Engineer: The target is a cyanobacterial (Cyanophyceae) AdoMet activation domain-containing protein, possibly just one domain of it. Its site is largely helical, with aromatic side chains among charged and polar ones.

Target sequence: MEPSTPEPISLRPLAPYEDRLLSALAFFRTQRSRNNQAHHCLSMYLRQSEGRIMAEVGFYARAIGQDPGALLELIYTNPDRAESLIAEWSGSQISQVFEPELSTQSESEIGSPEIGRSGIEPETAP

Starting 90-residue minibinder: SRRERLRRRLEKAKETKLKFVAEARARGDRDELEAIFRHYRKQMRKVLGPDPEFERRFEELMRIIARGAEGAEEAYREHADFVIRRAVSQ

Predicted starting complex, target first:
């Protein structure tokens, strides 16, 4: 089966002043509609932010033992699964704060929004 | 005791994070340091709950990253030690 593809984005309305700035920007770039201008602005921001985005992806990928490119793709195709893997690792770091030490089974998923899918592993963090 | 188990677990988590901090510094990647510290903040907020002194000290930690991250490992360790003391005294 091919991987899941998210729906195209749909943005809620900009604040009124931002909306006017967009119109002005598109106006001075006479070759572009407001939609094309908005797309360009978003694309520029993402490209300018790539290092920061991939640093965060890389950190979590190393934490959960995955390749950064694989985690980037997983976030795209199955964000709930990506969240579960990160939360499982994060919970194993301090899960004992929310569970008695001698109770090795998941008693509490209350400190983390997700942990319910993880196996019963008292993991030593990498 | 519960307090001792909590302390040991937080100390272990601290040492794990120190490894991530050290590796990010070796790569010269301040964005990665920021990601590590944001994750740490989320975790410790769950441990401490709302805590203005924690937040104040965390902002000092983030300023070190902004200035080029020299001393980030030591600053993180000091902050984490403060958090551990505060968590086990609750």
């Amino acid at each position: 089966m091919e991987p899941s593809t998210p729906e195209p984005i749909s943005l809620r309305p900009l604040a009124p002043y931002e909306d006017r700035l967009l119109s002005a920007l598109a106006f001075f770039r006479t070759q572009r509609s407001r939609n094309n201008q908005a797309h360009h602005c978003l694309s520029m921001y993402l490209r300018q932010s790539e290092g920061r985005i991939m640093a965060e992806v890389g950190f979590y990928a190393r934490a959960i033992g995955q390749d950064p490119g694989a985690l980037l793709e997983l976030i795209y195709t199955n964000p709930d699964r990506a969240e579960s893997l990160i939360a499982e690792w994060s919970g194993s770091q301090i899960s004992q704060v929310f569970e008695p030490e001698l109770s090795t089974q998941s008693e509490s998923e209350i400190g983390s929004p997700e942990i319910g899918r993880s196996g019963i592993e008292p993991e030593t963090a990498p | 005791s519960r307090r001792e188990r909590l302390r040991r677990r937080l100390e272990k988590a601290k040492e794990t994070k120190l490894k991530f901090v050290a590796e990010a510094r070796a790569r010269g990647d301040r964005d990665e340091l920021e990601a590590i510290f944001r994750h740490y903040r989320k975790q410790m907020r769950k441990v401490l709950g709302p805590d203005p002194e924690f937040e104040r000290r965390f902002e000092e930690l983030m300023r070190i990253i902004a200035r080029g991250a020299e001393g980030a490992e030591e600053a993180y360790r000091e902050h984490a030690d403060f958090v551990i003391r505060r968590a086990v005294s609750q």

Analyst: Every structure and outcome here is computed, not measured. The binder's first helix meets target F59, R62, A63, W89, Q96 and V97, while its second runs from around R52 past F59 to I94.

Engineer: The first candidate has binder mutations D31→Y and K42→M. D31 rests against target G51 and R52, and K42 has no stable contact.

Analyst: The modelled interface improves, making this the reference for comparison. Y31 keeps the same neighbours and M42 reaches target I115. Added nonpolar surface may help, but either mutation could be responsible.

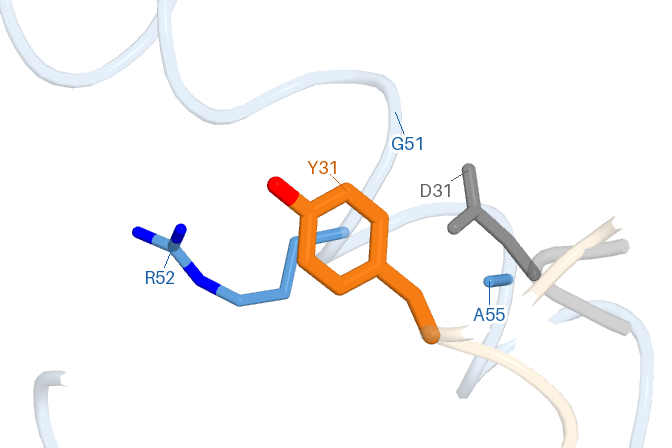
D31→Y beside target G51, R52 and A55, with the old side chain gray, the new one orange and target residues blue. In every panel, a dashed line is a polar contact in that particular model; a bond that most other predictions lack is treated as absent in the text.

Engineer: What about R9→E with H39→N? R9 touches target S95 and Q96, while H39 sits among F59, Y60 and W89 and hydrogen-bonds to S90.

Analyst: The pair is predicted to be strongly deleterious. No reliable binding arrangement emerges, so the cause is unclear.

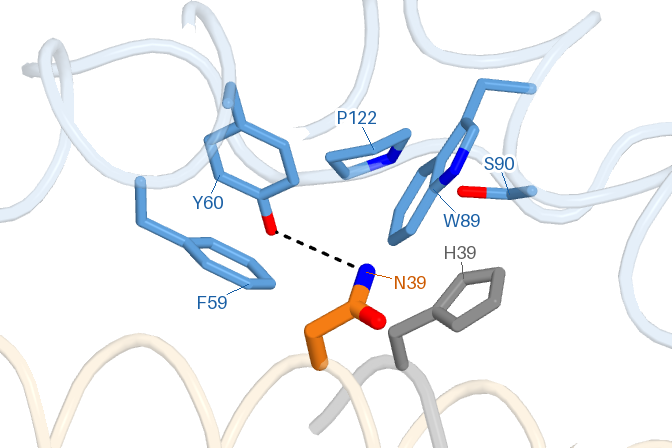
H39→N near target F59, Y60, W89 and S90.

Engineer: And R5→S, K17→Q and R41→P? Only K17 reaches the target, grazing W89.

Analyst: The modelled interface deteriorates sharply, leaving no dependable pose. Proline may disrupt the second helix, though its effect isn't isolated.

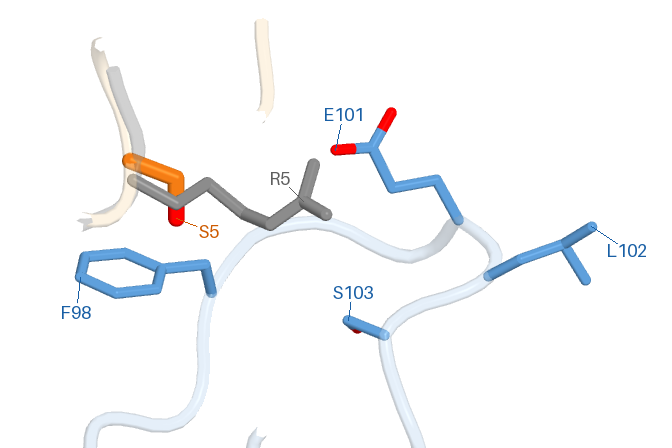
R5→S overlaid on the reference pose, near target F98 and E101.

Engineer: Next are R27→N and Q43→L. R27 lies against the similarly charged target R62, and Q43 hydrogen-bonds to S90 and touches I94.

Analyst: This is expected to be a weaker binder. N27 loses contact, and L43 meets Q93 and I94 without the hydrogen bonding. Those losses may outweigh any relief from repulsion.

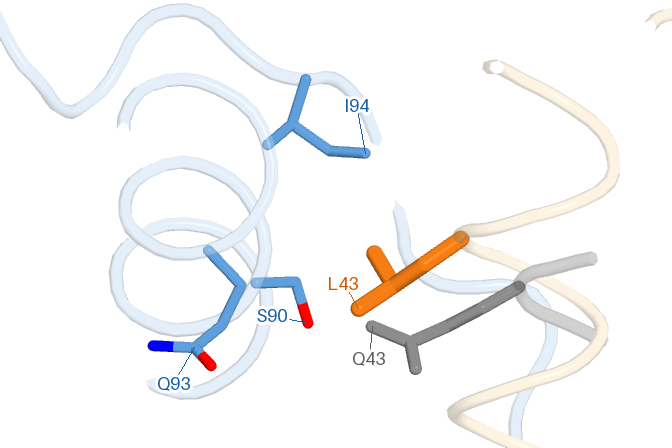
Q43→L beside target S90, Q93 and I94.

Engineer: How about R41→L with V47→M? R41 has no lasting contact, and V47 brushes target I94.

Analyst: The modelled interaction gets much weaker. The binder's placement is too uncertain to show why.

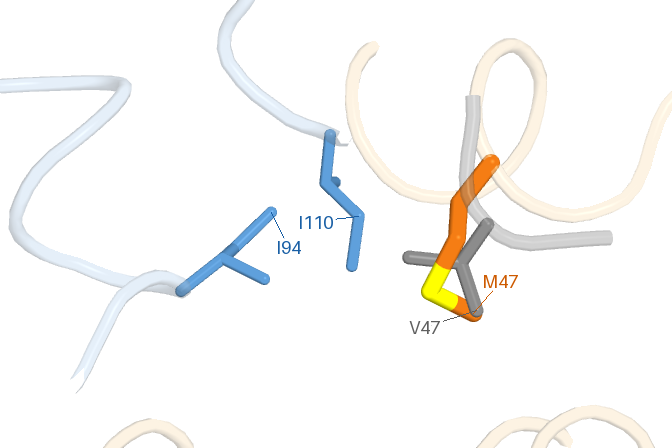
V47→M overlaid on the reference pose, near target I94 and I110.

Engineer: Then R8→K and I36→M? R8 is out of contact, while I36 leans on target F59.

Analyst: Together they are predicted to be deleterious. K8 stays clear and M36 still meets F59, but in a different pose. Flexible methionine may support the ring less well than branched isoleucine.

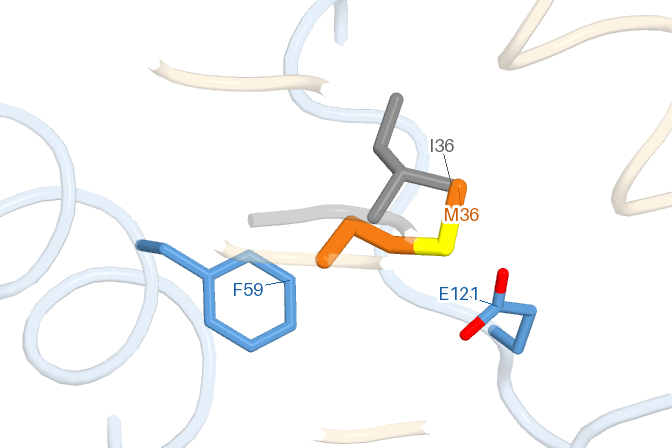
I36→M with target F59 and E121.

Engineer: What does I36→V alone do at that F59 contact?

Analyst: The modelled interface deteriorates. V36 still touches F59, but the binder shifts and its F20 loses target R62. Isoleucine's extra carbon probably helps set the spacing.

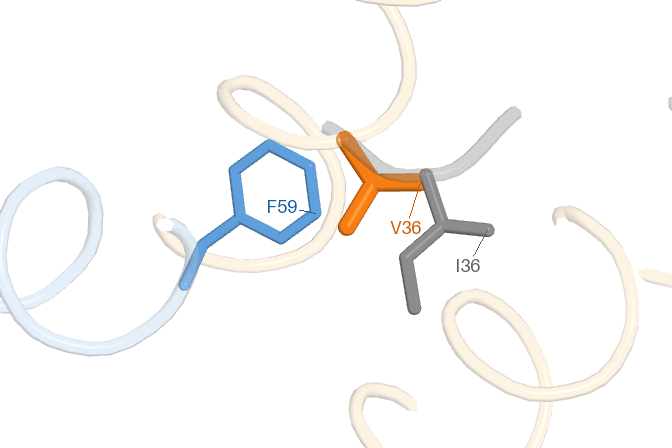
I36→V beside target F59.

Engineer: Consider R9→E, A22→S and Q43→V. R9 touches target S95 and Q96, A22 makes no regular contact, and Q43 engages S90 and I94.

Analyst: The modelled interaction gets stronger, and all three enter the reference. E9 hydrogen-bonds to the backbone of S95 and Q96, V43 rests on I94, and S22 stays away. Backbone bonding and compact nonpolar packing may both contribute. Evidently E9 can be tolerated, and Q43's hydrogen bonding is dispensable here.

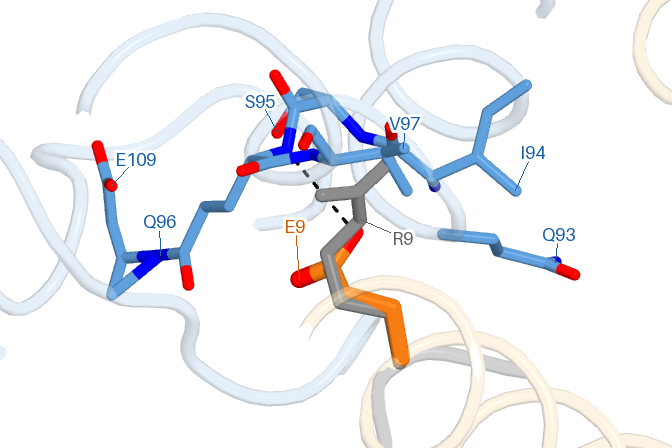
R9→E near target S95, Q96 and V97.

Engineer: What of A13→L and V47→L? The old residues just skim target Q93 and I94, respectively.

Analyst: A weaker binder is expected. L13 presses on Q93 and L47 reaches F98, but binder F20 loses R62. The added bulk may displace better packing.

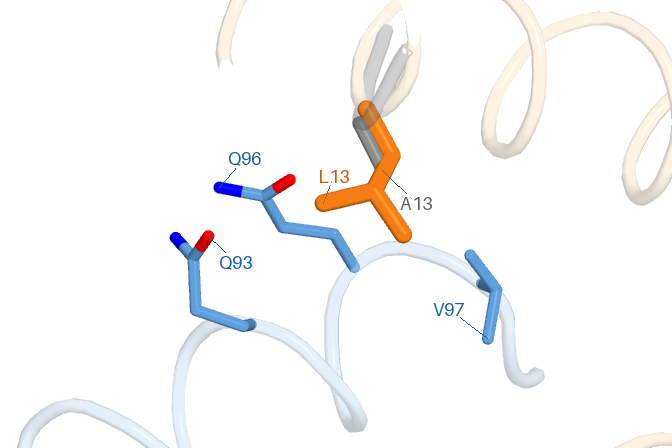
A13→L near target Q93, Q96 and V97.

Engineer: And K12→W with I36→F? K12 has no consistent partner, and I36 contacts target F59.

Analyst: The modelled interface deteriorates severely, with no trustworthy pose. A ring at 36 may crowd F59, though W12 could also be responsible.

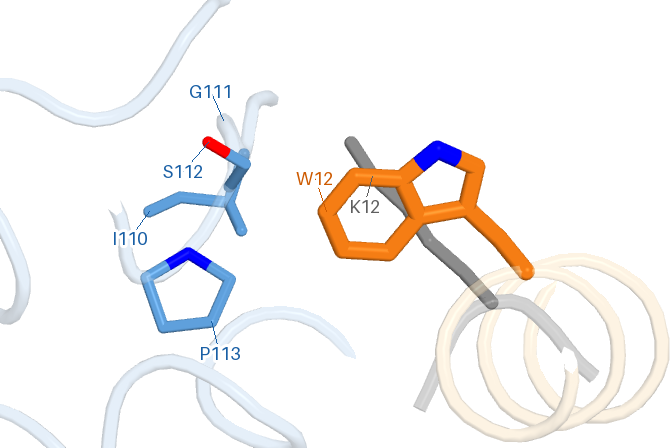
K12→W overlaid on the reference pose, near target I110 to P113.

Engineer: Now E9→R with M42→A. E9 bonds to the target backbone at S95 and Q96, and M42 now only grazes S90.

Analyst: That is predicted to be deleterious. R9 keeps the backbone bonding and adds V97 and E99, while A42 brushes E114. Binder F20 loses R62 and H39 loses packing with S90, which may cost more than the new contacts provide.

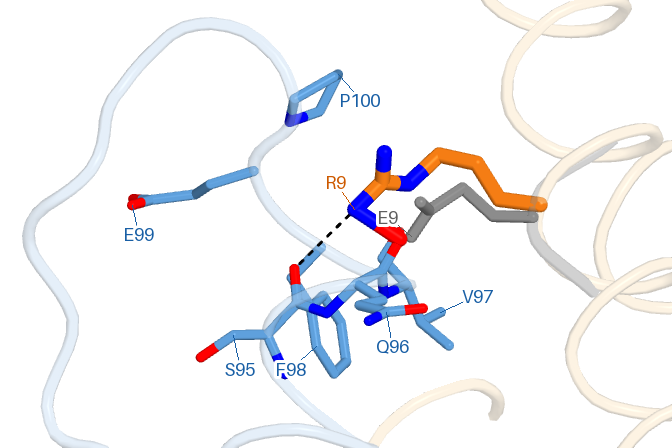
E9→R along target S95 to P100.

Engineer: How do L6→M and H39→N fare? L6 lightly touches target V97, and H39 contacts F59, Y60, W89 and S90.

Analyst: They are predicted to be beneficial and join the reference. M6 settles against V97, and N39 touches F59 and Y60 while hydrogen-bonding to Y60 and S90. Binder L10 also gains V97, and R5 bonds to E99's backbone. The small amide seems suited to these hydroxyls, although credit can't be divided. Both mutations from the earlier deleterious E9 and N39 pair are now present, so context appears to matter.

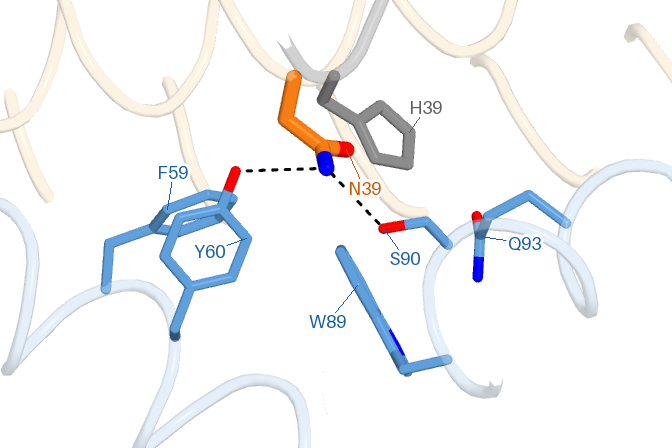
H39→N among target F59, Y60, W89, S90 and Q93.

Engineer: What about K17→Y alone? The lysine skims target W89 and Q93.

Analyst: The modelled interface improves, so Y17 is carried forward. It packs against both residues, probably because a broad ring covers them better than a flexible charged chain.

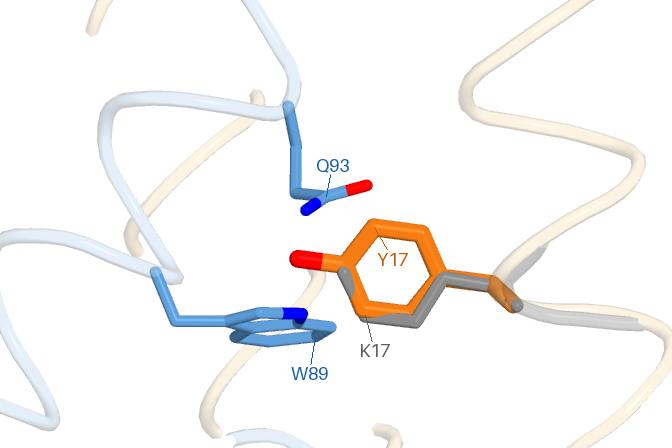
K17→Y beside target W89 and Q93.

Engineer: And F20→W? F20 nestles among target F59, R62, A63 and W89.

Analyst: This is expected to be a far weaker binder. W20 retains only F59 and W89, and binder A13 and Y17 lose their packing. The larger ring seems to push the first helix out of position.

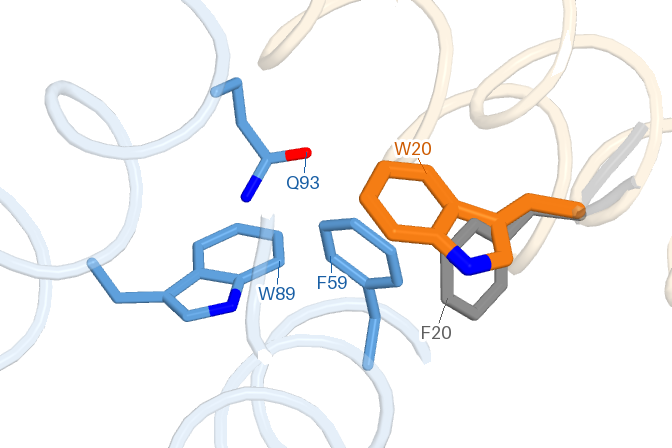
F20→W near target F59, W89 and Q93.

Engineer: What happens with E32→D, where the glutamate forms a salt bridge to target R62?

Analyst: The modelled interaction gets weaker. D32 keeps the bridge, but binder A13 loses Q93. The shorter reach may strain the fit, though the contacts don't settle it.

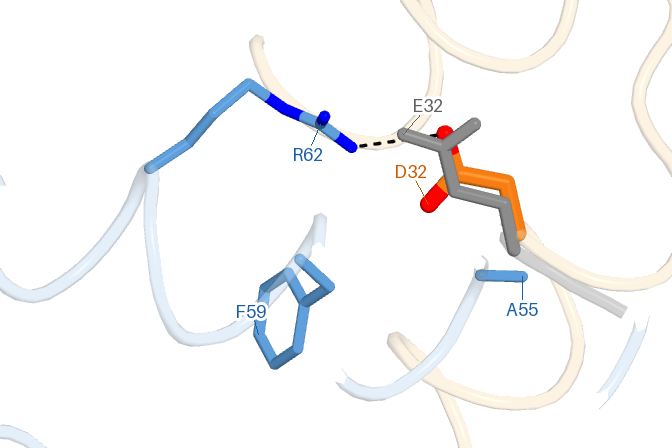
E32→D near target A55, F59 and R62.

Engineer: Take R5→F, R27→K and D29→P. R5 now bonds to the backbone of target Q96 and pairs with E101, R27 is near R62, and D29 grazes A55.

Analyst: The set is predicted to be highly deleterious. F5 merely rests on Q96, K27 keeps a positive charge near R62, and P29 loses contact. Losing R5's polar interactions is a plausible cause, as is proline altering the loop.

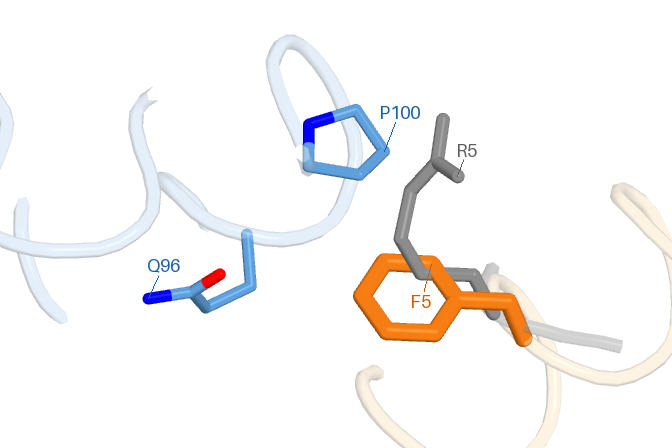
R5→F near target Q96 and P100.

Engineer: And F20→L with V43→L? F20 contacts target F59, R62, A63 and W89, while V43 sits on S90 and I94.

Analyst: The modelled interface deteriorates greatly. L20 loses R62 and A63, L43 adds Q93, and binder A13 loses Q93. Leucine may underfill the first site or crowd the second.

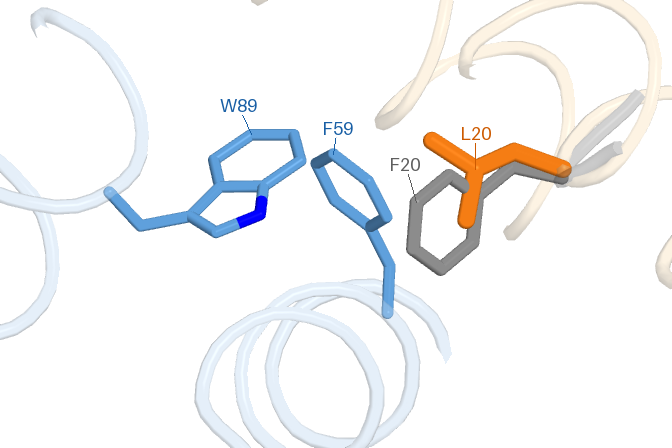
F20→L beside target F59 and W89.

Engineer: Which design comes out best overall?

Analyst: The reference that gained Y17, which also carries M6, E9, S22, Y31, N39, M42 and V43. Its predicted interface is confident and far better than the start's.

Final sequence: SRRERMRRELEKAKETYLKFVSEARARGDRYELEAIFRNYRMVMRKVLGPDPEFERRFEELMRIIARGAEGAEEAYREHADFVIRRAVSQ

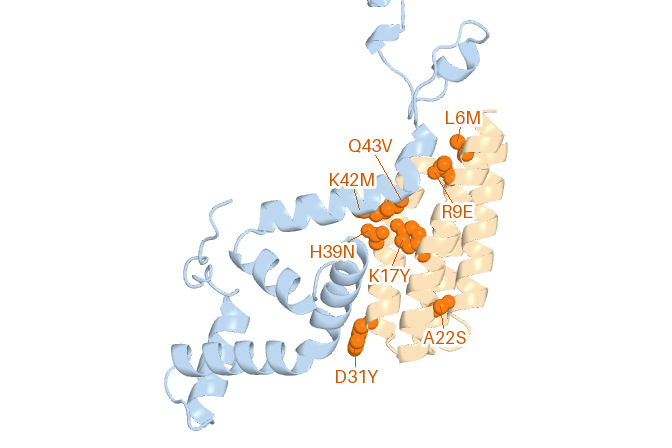
The whole final complex, with the target pale blue, the binder pale orange and side chains that differ from the start as orange spheres.

Engineer: So what does this target want from a binder?

Analyst: The predictions favor closely fitted packing around target F59 and W89, supplied by phenylalanine at binder position 20, isoleucine at 36 and tyrosine at 17. They also favor glutamate over aspartate at 32, opposite R62. Single mutations support each of these choices.

Less directly, they favor a small polar N39 bonding to Y60 and S90, compact V43 and V47 on I94, and nonpolar M6 and L10 on V97. Y31 covers R52, E9 lies against Q96, and R5 pairs with E101.

They argue against resizing positions 20 and 36 or shortening 32 and, more tentatively, against extra bulk at 13, 43 and 47, proline in the second helix, or removing R5's polar contacts.